The target, a DUF4286 domain-containing protein from Bacteroidales (possibly one domain of it): MLVFNTTFQTDVNEARNFVIWAHEVYIPRALKCEGIKNARLNRILSHKDEKTECFSLQFDVESMANLHKFHISEGKSLSNDLEKIFNEKVVGFSTIMEVIEEC

The starting binder, a nanobody of 123 residues: QVQLVETGGGLVQAGGSLRLSCAASGSTSNILYMGWFRQAPGKEREFVATILIGGGRTYYADSVKGRFTISRDNGKNMVYLQMHSLKPEDTAIYYCAAIVPDSVRPYRFEEYWGQGTQVTVSS

A model of the two together, with the target as the first chain:
Amino acid sequence: MLVFNTTFQTDVNEARNFVIWAHEVYIPRALKCEGIKNARLNRILSHKDEKTECFSLQFDVESMANLHKFHISEGKSLSNDLEKIFNEKVVGFSTIMEVIEEC
Amino acid sequence: QVQLVETGGGLVQAGGSLRLSCAASGSTSNILYMGWFRQAPGKEREFVATILIGGGRTYYADSVKGRFTISRDNGKNMVYLQMHSLKPEDTAIYYCAAIVPDSVRPYRFEEYWGQGTQVTVSS
């Protein structure tokens, strides 16, 4: 099991709009992709910049093949749409993780 | 911005071995992962193996696990696919791929592909 995480930083004035777009557009479209499951959107509370908010958006990914297909299809389309809508008001980076242990 | 060149393909008998090489050039410092994919005639391109550049972890399709090994050369931008116990169903064009975060918006990924190298396994 893999986890695809993207950490986002938004201007404080764009945070609500980002969360709405993630919930109504990004997450539903990503979950339609094969092997992309179990979305979790978290607010990062230990962030220390009053002018920004931070979020983590995570998906469970069944295989590396599924992640690659996502990156070249819906994932690319979604990240392009995100850039068009939010431009420099939302920045972020992604990490690919492997589940070592679940209890 | 990244160029990939595969070498090492050819004709081999069933049960034989072959080693594919992928040389990456250009803006290679931020490659997240590289992998091997294959496409047989009339079929969709399928995943074979991936190596994460940062930690060296490897992942394989079930159909090649135990027979194929992906590896990389530290300090050089070379990725290899060592293939053993080859079967006729391994016959395909093998493509090297690299996934690179965008330099301006790293939540975006750019993909790069080589032109492919033919592997033909005869019975």
């Amino acid at each position: 099991m893999l986890v695809f995480n993207t950490t986002f930083q938004t201007d404080v004035n764009e945070a609500r709009n980002f969360v709405i777009w993630a919930h109504e557009v990004y997450i539903p479209r990503a979950l339609k992709c094969e092997g992309i499951k179990n979305a979790r959107l978290n607010r990062i509370l230990s962030h220390k910049d009053e002018k920004t908010e931070c979020f983590s958006l995570q998906f469970d990914v069944e295989s590396m093949a599924n992640l690659h297909k996502f990156h070249i299809s819906e994932g690319k389309s979604l990240s392009n749409d995100l850039e068009k809508i939010f431009n420099e008001k939302v920045v972020g980076f992604s990490t690919i993780m492997e589940v070592i242990e679940e209890c | 911005q990244v160029q990939l060149v595969e070498t090492g393909g050819g004709l081999v008998q069933a049960g034989g071995s072959l080693r594919l090489s992928c040389a990456a050039s250009g803006s290679t410092s931020n490659i997240l992962y590289m992998g091997w994919f294959r496409q047989a005639p009339g079929k969709e391109r399928e995943f074979v193996a991936t190596i994460l550049i940062g930690g060296g972890r490897t992942y394989y399709a079930d159909s090649v696990k135990g027979r194929f090994t992906i590896s990389r050369d530290n300090g050089k931008n070379m990725v290899y696919l060592q293939m053993h116990s080859l079967k006729p169903e391994d016959t395909a064009i093998y493509y090297c791929a690299a996934i690179v975060p965008d330099s301006v918006r790293p939540y975006r990924f750019e993909e790069y592909w080589g032109q492919g190298t033919q592997v033909t396994v005869s019975s």

The site spanned a helical stretch of the target, from Met64 to Glu83, and the neighbouring strands, including Leu2, Phe4 and Val91 to Glu98. The binder met it with all three complementarity-determining regions (CDRs) and some framework residues. Numbering runs sequentially along each chain and follows no antibody scheme. All structures and outcomes here were predicted by computation, and none was measured. Each variant was compared with its parent, the best design up to that point.

The first variant combined p.Leu32Asp and p.Tyr33Pro in CDR1. Leu32 had rested on target Ile96, while Tyr33 had touched target Met64, His71 and Ile96 and hydrogen-bonded to His71. Predicted binding dropped sharply. No reliable pose emerged. A charge beside a nonpolar patch and the loss of an aromatic ring were both plausible causes.

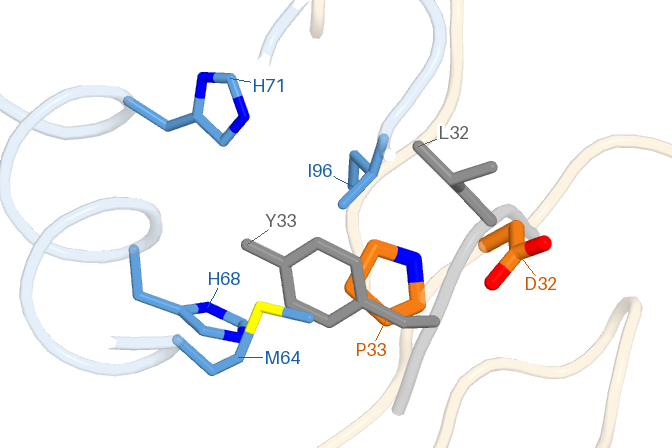
Binder p.Leu32Asp and p.Tyr33Pro near target Met64, His68, His71 and Ile96, with old side chains gray, new ones orange and target residues blue. Throughout, dashed lines are the polar contacts of just the one model drawn; the text follows the consensus of the predictions, so the two can differ.

In CDR3, p.Glu111Asp shortened an acidic side chain that lay against target Ile72. The modelled interaction gained strength over the parent's. Asp111 kept that contact and added a salt bridge to target Lys76, while binder Trp113 shifted from target His68 to Ile72. The shorter side chain may have suited the local packing better. This variant became the parent.

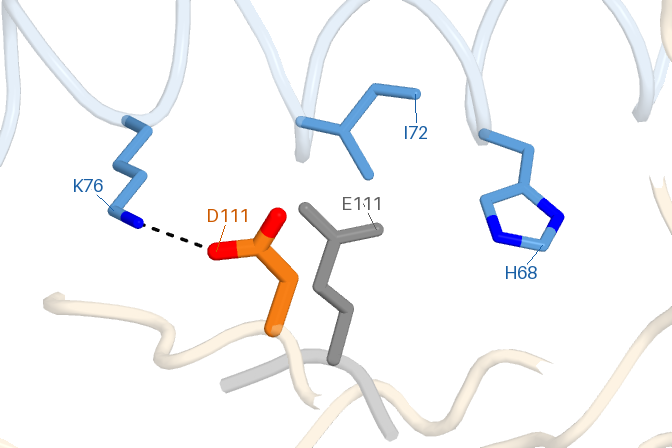
Binder p.Glu111Asp with target His68, Ile72 and Lys76.

Next came p.Ala97Lys, p.Tyr107Lys and p.Phe109Ser in CDR3. Ala97 had only grazed target His68. Tyr107 had lain among target Phe8, Ser79, Leu82, Glu83, Val91 and Gly92, and Phe109 against target Phe4, His71 and Ser94. This binder was predicted to engage the target far less tightly than the parent. It could not be placed with confidence, perhaps because polar side chains had replaced two well-packed rings.

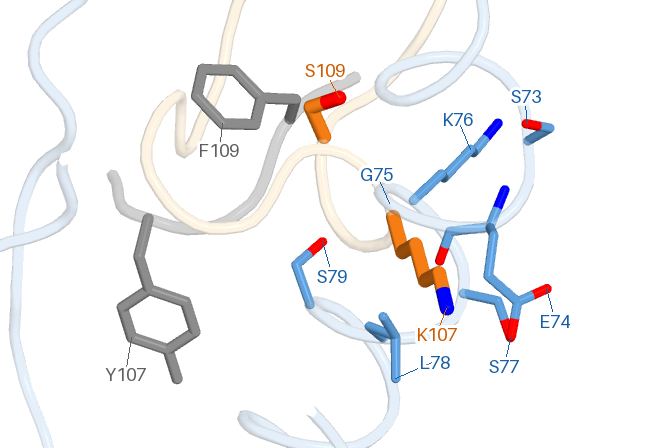
Binder p.Tyr107Lys and p.Phe109Ser, laid onto the parent's pose, beside target Ser73 to Ser79.

Another variant paired p.Leu32Phe, at the contact with target Ile96, with p.Arg108Lys. Arg108 had touched target Ser79, hydrogen-bonded to Asn80 and formed a salt bridge with Glu83. The effect on predicted binding was positive. Phe32 reached target Thr95 as well as Ile96, Lys108 preserved the arginine's interactions, and binder Ile99 settled against target His71. Broader packing may have helped, although neither substitution was tested alone. Both were carried forward.

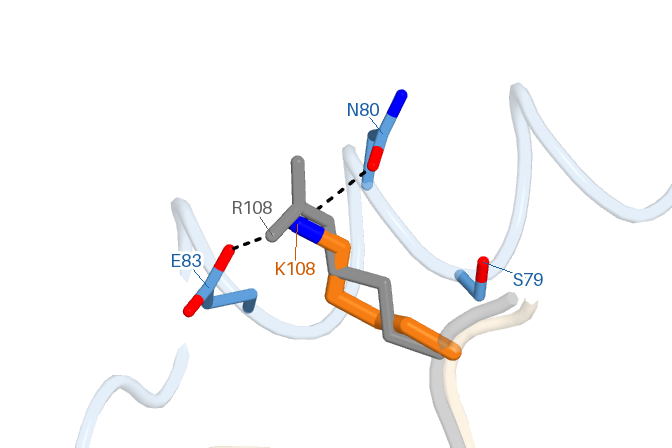
Binder p.Arg108Lys with target Ser79, Asn80 and Glu83.

The substitutions p.Phe32Val and p.Tyr59Met removed one ring from target Thr95 and Ile96 and another, in CDR2, from target Leu2 and Met64. The direction of predicted binding was steeply downward. Met59 kept both partners, but Val32 hardly reached Ile96, and binder Tyr33 and Ile99 lost packing against target His71. Valine was probably too short, though the methionine may also have contributed.

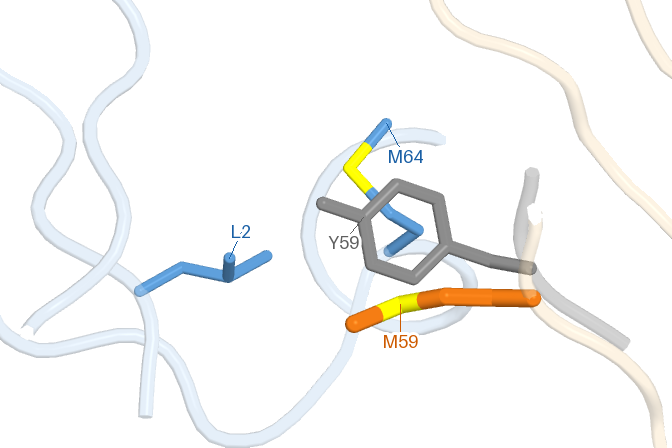
Binder p.Tyr59Met with target Leu2 and Met64.

The next variant carried p.Phe32Tyr, p.Arg105His and p.Pro106Gly. Phe32 had covered target Thr95 and Ile96, and Pro106 target Phe93. Arg105 had formed a salt bridge with target Glu83 and hydrogen bonds with Asn87. The binder underperformed the parent in the prediction. Tyr32 moved to target Ser94, Gly106 made only glancing contact, and His105 gained a backbone hydrogen bond to target Gly92 but lacked the arginine's bonds. Losing a long cation beside an acidic patch was one likely cost.

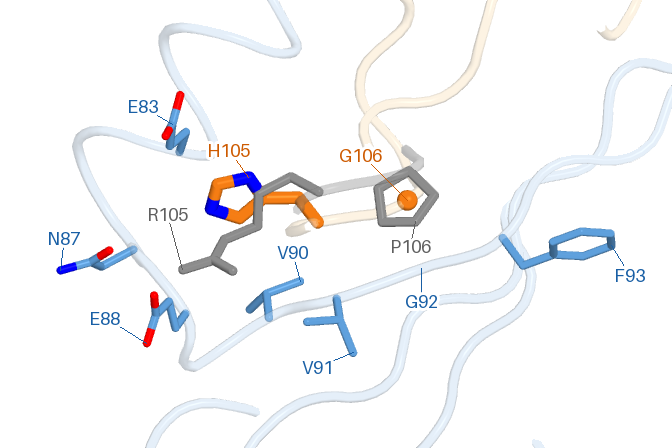
Binder p.Arg105His and p.Pro106Gly with target Glu83, Asn87, Glu88 and Val90 to Phe93.

Then p.Tyr33His, p.Glu110Gly and p.Asp111Glu were tried together. Tyr33 had spanned target Met64, His68, His71 and Ile96, Glu110 had brushed target Lys76, and Asp111 had paired with that lysine. Binding dropped steeply, according to the model. His33 touched only His68, and Gly110 had no lasting contact. Glu111 retained the salt bridge, so glutamate could make it too, and the lost tyrosine seemed the likelier cause.

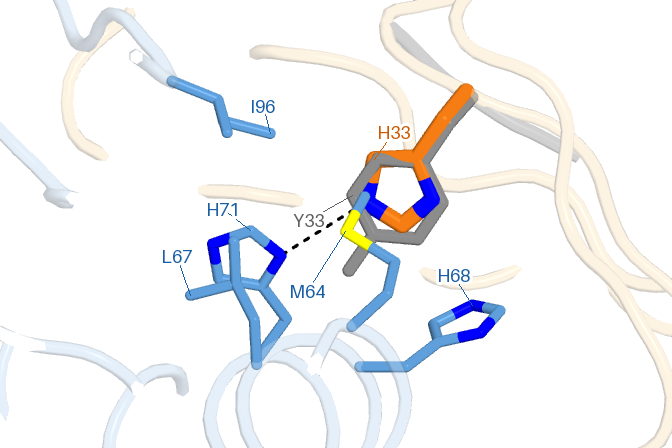
Binder p.Tyr33His with target Met64, Leu67, His68, His71 and Ile96.

With p.Tyr59Leu and p.Phe109Thr, the binder exchanged the ring on target Leu2 and Met64 and the ring on target Phe4, His71 and Ser94. The computed interaction lost much strength against the parent's. Leu59 kept only Met64, and Thr109 only His71. Both smaller side chains apparently fell short of the target's strands.

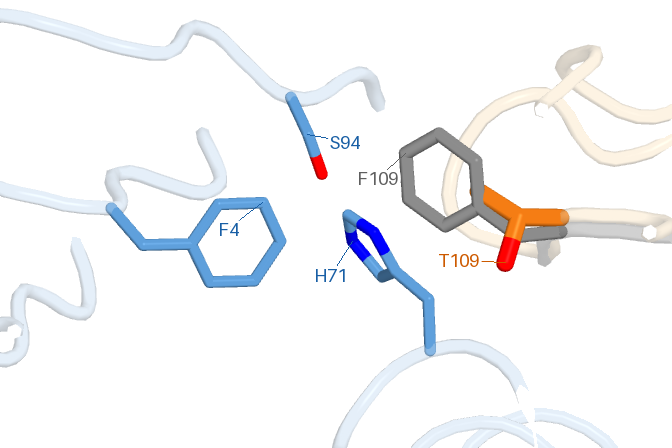
Binder p.Phe109Thr with target Phe4, His71 and Ser94.

In CDR2, p.Thr50Trp accompanied p.Tyr59Ile. Thr50 had touched target Met64 and hydrogen-bonded to His68, while Tyr59 had covered target Leu2 and Met64. This binder was expected to hold the target much less tightly than the parent. Trp50 lay against Met64 and His68 without the hydrogen bond, and Ile59 missed Leu2. Binder Ile99 and Trp113 also lost contacts with the helix, suggesting that the bulky indole had disturbed the fit.

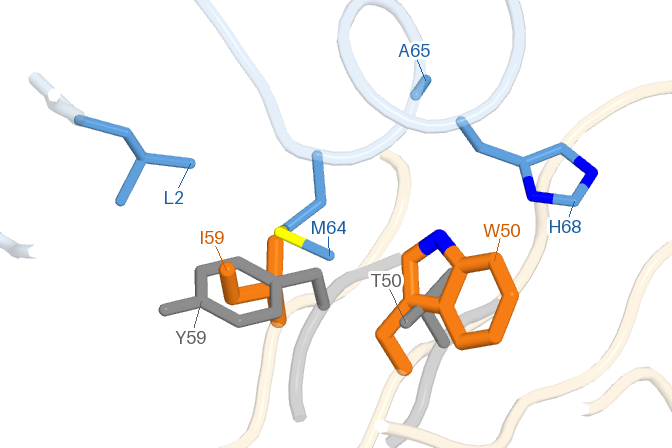
Binder p.Thr50Trp and p.Tyr59Ile with target Leu2, Met64, Ala65 and His68.

The single substitution p.Ile99Thr altered a CDR3 residue seated against target His68 and His71. Its effect on modelled binding was strongly negative. Thr99 made no persistent contact, and the binder also lost the Thr50 hydrogen bond to target His68 and the Asp111 salt bridge to target Lys76. Isoleucine's nonpolar bulk seemed to steady the surrounding interface in a way that the smaller, polar threonine could not.

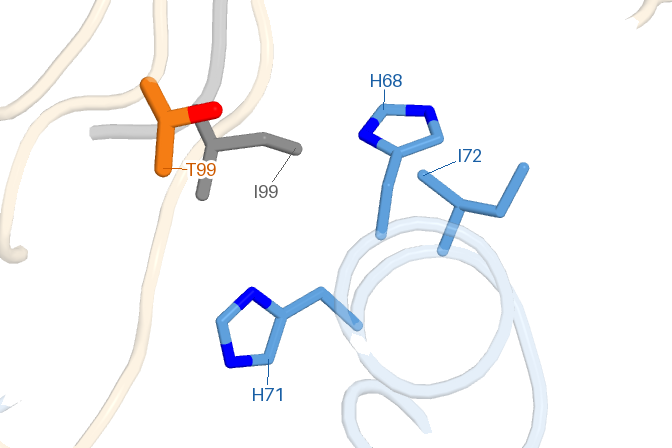
Binder p.Ile99Thr with target His68, His71 and Ile72.

Also made alone, p.Tyr107Val replaced the ring among target Phe8, Ser79, Leu82, Val91 and Gly92. Predicted binding moved downward. Val107 kept Phe8, Leu82 and a backbone hydrogen bond to Gly92, but lost Ser79 and Val91. It probably filled too little of the space between helix and strand.

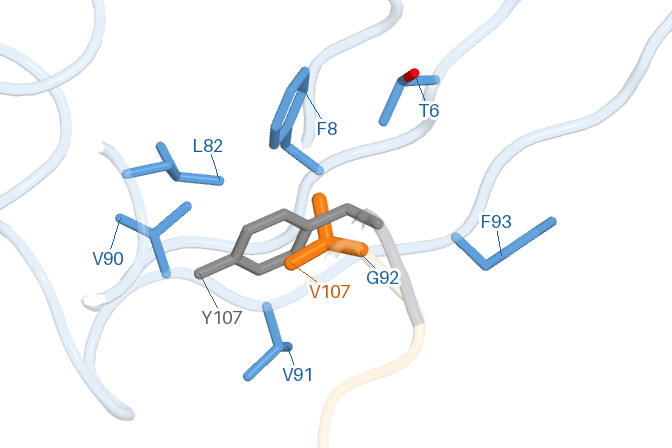
Binder p.Tyr107Val with target Thr6, Phe8, Leu82 and Val90 to Phe93.

A further variant joined p.Phe32Met, p.Leu52Ile and p.Pro106Gly, whose old residues had touched target Thr95 and Ile96, Met64, and Phe93, respectively. When assessed, it outperformed the parent in predicted binding. Met32 lay on target Ser94 and Ile96, Ile52 stayed on Met64, and Gly106 skimmed the strand. The backbone hydrogen bond with target Gly92 passed from binder Tyr107 to Arg105, and Tyr107 reached target Val90. Glycine may have let the loop resettle, but it had also appeared in a poorer variant, so no single substitution could take the credit. All three entered the new parent.

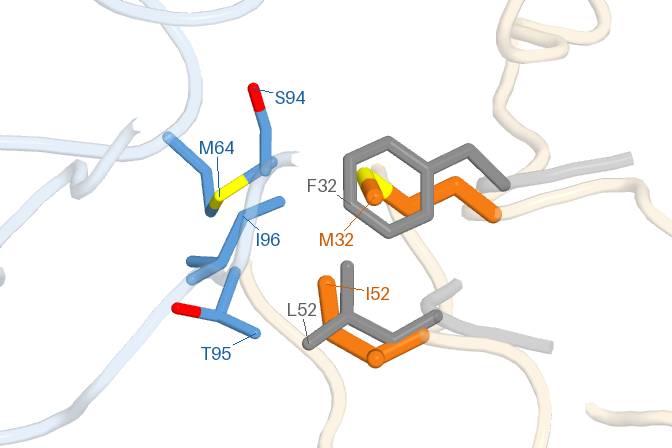
Binder p.Phe32Met and p.Leu52Ile with target Met64, Ser94, Thr95 and Ile96.

In this parent, Tyr107 sat among target Phe8, Ser79, Leu82, Glu83 and Val90 to Gly92, and hydrogen-bonded to the Glu83 backbone. When p.Tyr107Phe was tried, computed binding fell. Phe107 retained all the packing but lost that bond, which suggested that the hydroxyl mattered in addition to the ring.

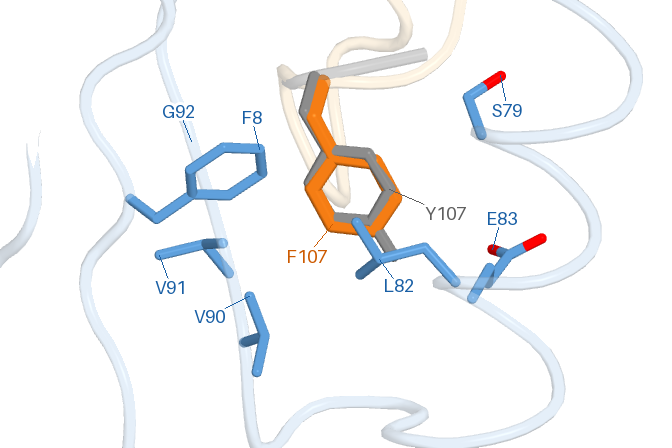
Binder p.Tyr107Phe with target Phe8, Ser79, Leu82, Glu83 and Val90 to Gly92.

The substitutions p.Tyr59His, p.Val104Ile and p.Phe109Gly came as a group. Tyr59 had covered target Leu2 and Met64, Val104 had grazed target Val91, and Phe109 had met target Phe4, His71 and Ser94. The predicted interaction was far weaker than the parent's. No dependable pose was found. Removing the whole side chain at position 109 could have left a cavity, though the causes could not be separated.

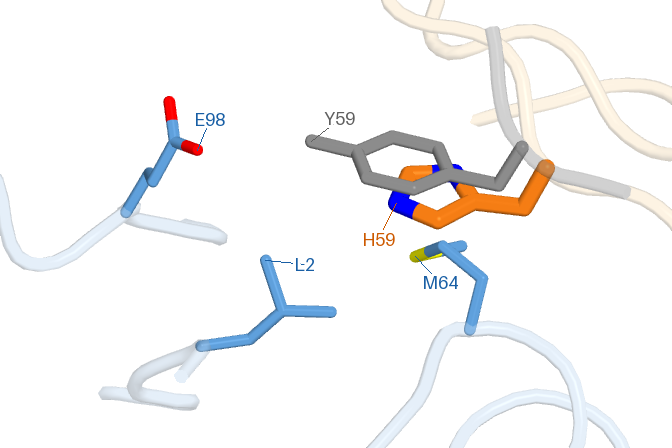
Binder p.Tyr59His with target Leu2, Met64 and Glu98.

Next, p.Tyr33Leu changed the residue bridging target Met64, His68, His71 and Ile96, and p.Asp111Asn changed the partner of target Lys76. The binder bearing both engaged the target far less tightly in the model. Leu33 touched only His68, and Asn111 traded the salt bridge for a hydrogen bond to the backbone of target His71. Reduced reach and lost charge may both have counted.

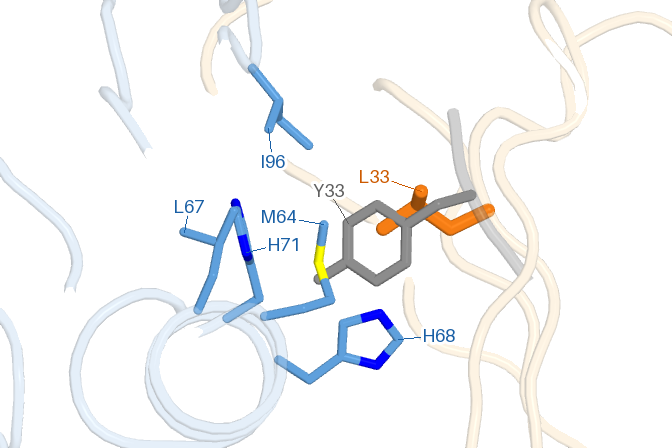
Binder p.Tyr33Leu with target Met64, Leu67, His68, His71 and Ile96.

The substitution p.Tyr107Val was then repeated in the current parent, where the tyrosine both packed between helix and strand and bonded to the backbone of target Glu83. The predicted effect was strongly negative, more so than before. Val107 lost that bond along with target Ser79 and Gly92. Binder Lys108 lost its hydrogen bond to target Asn80, and binder Asp102 came close to the like-charged target Glu83. The resettled loop may have depended more heavily on the tyrosine.

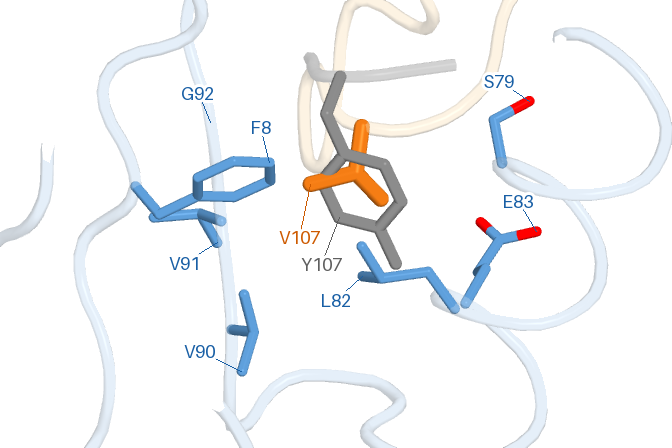
Binder p.Tyr107Val with target Phe8, Ser79, Leu82, Glu83 and Val90 to Gly92.

At the base of CDR3, p.Ala97Pro changed a residue that only brushed target His68. Predicted binding showed no clear movement either way. Pro97 made the same marginal contact, so this position probably contributed little directly. The parent was retained.

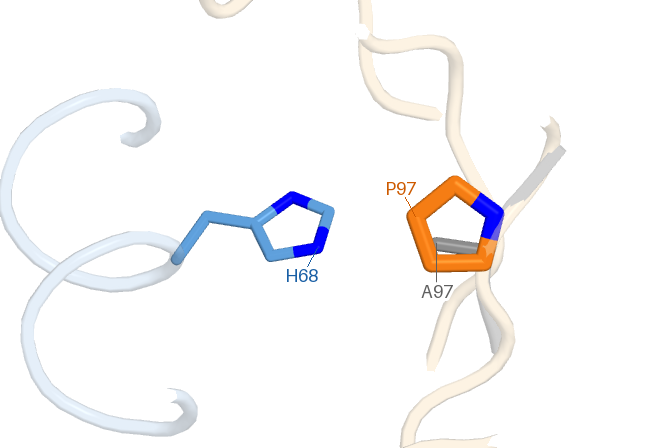
Binder p.Ala97Pro with target His68.

Another variant combined p.Tyr59Leu, p.Val104Thr and p.Tyr107Glu. The old residues had respectively covered target Leu2 and Met64, grazed target Val91, and filled the space beside target Phe8 and Leu82. The binder fell far short of the parent in the prediction. Leu59 scarcely reached Leu2, and Thr104 remained marginal. Glu107 hydrogen-bonded to target Gly92 but packed less widely, and binder Arg105 lost its salt bridge to target Glu83. A carboxylate was probably ill suited to these largely nonpolar surroundings.

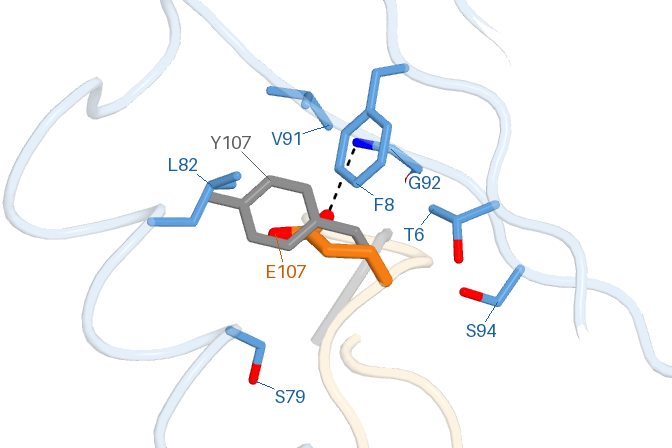
Binder p.Tyr107Glu with target Thr6, Phe8, Ser79, Leu82, Val91, Gly92 and Ser94.

The substitutions p.Tyr59Trp, p.Ile99Thr and p.Phe109His were tried together. Tyr59 had touched target Leu2 and Met64, Ile99 target His68 and His71, and Phe109 target Phe4, His71 and Ser94. Modelled binding dropped sharply. Trp59 kept its partners and His109 lost Ser94, while Thr99 drew back from the histidines and the salt bridge from binder Asp111 to target Lys76 disappeared again. Since p.Ile99Thr had been so costly alone, it could have explained much of this result.

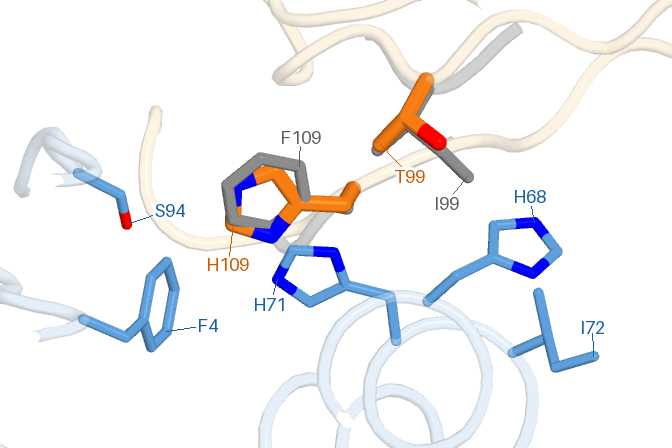
Binder p.Ile99Thr and p.Phe109His with target Phe4, His68, His71, Ile72 and Ser94.

The best design overall differed from the start by p.Leu32Met, p.Leu52Ile, p.Pro106Gly, p.Arg108Lys and p.Glu111Asp. It was predicted to bind far better than the starting nanobody, through a confidently modelled interface.

Its sequence: QVQLVETGGGLVQAGGSLRLSCAASGSTSNIMYMGWFRQAPGKEREFVATIIIGGGRTYYADSVKGRFTISRDNGKNMVYLQMHSLKPEDTAIYYCAAIVPDSVRGYKFEDYWGQGTQVTVSS

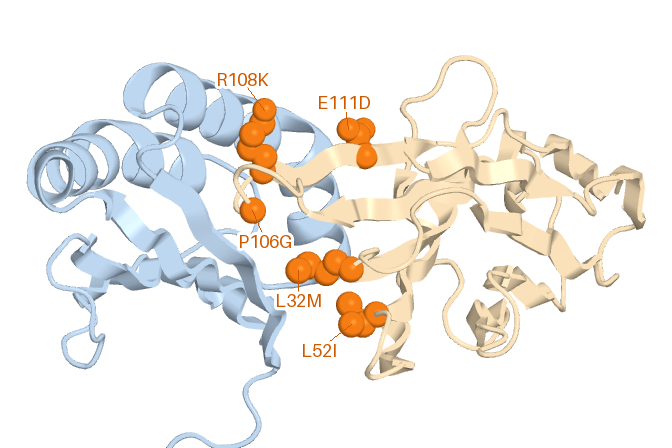
The whole final complex, with the target pale blue, the binder pale orange and side chains that differ from the start shown as orange spheres.

For this target, the predictions favored a broad nonpolar and aromatic interface. The clearest evidence came from single substitutions. Binder position 107 needed tyrosine, with its ring beside target Phe8 and Leu82 and a hydrogen bond to the Glu83 backbone, and position 99 preferred isoleucine against target His68 and His71. Binder Tyr33 across target Met64, His71 and Ile96, Tyr59 on Leu2 and Met64, and Phe109 on Phe4 and His71 also seemed worth keeping, although they were only changed alongside other residues. At position 32, the favored designs had a sizeable nonpolar side chain, methionine or phenylalanine, reaching target Ile96.

Around this core, the predictions favored complementary charges: binder Arg105 and Lys108 near target Glu83, and the short acidic Asp111 near target Lys76. Binder Arg57 paired with target Glu98 but was never varied, while positions 97 and 106 accommodated proline and glycine, respectively. The changes to avoid were shrinking the core side chains, putting charges on the nonpolar patches and, less certainly, adding bulk at binder position 50.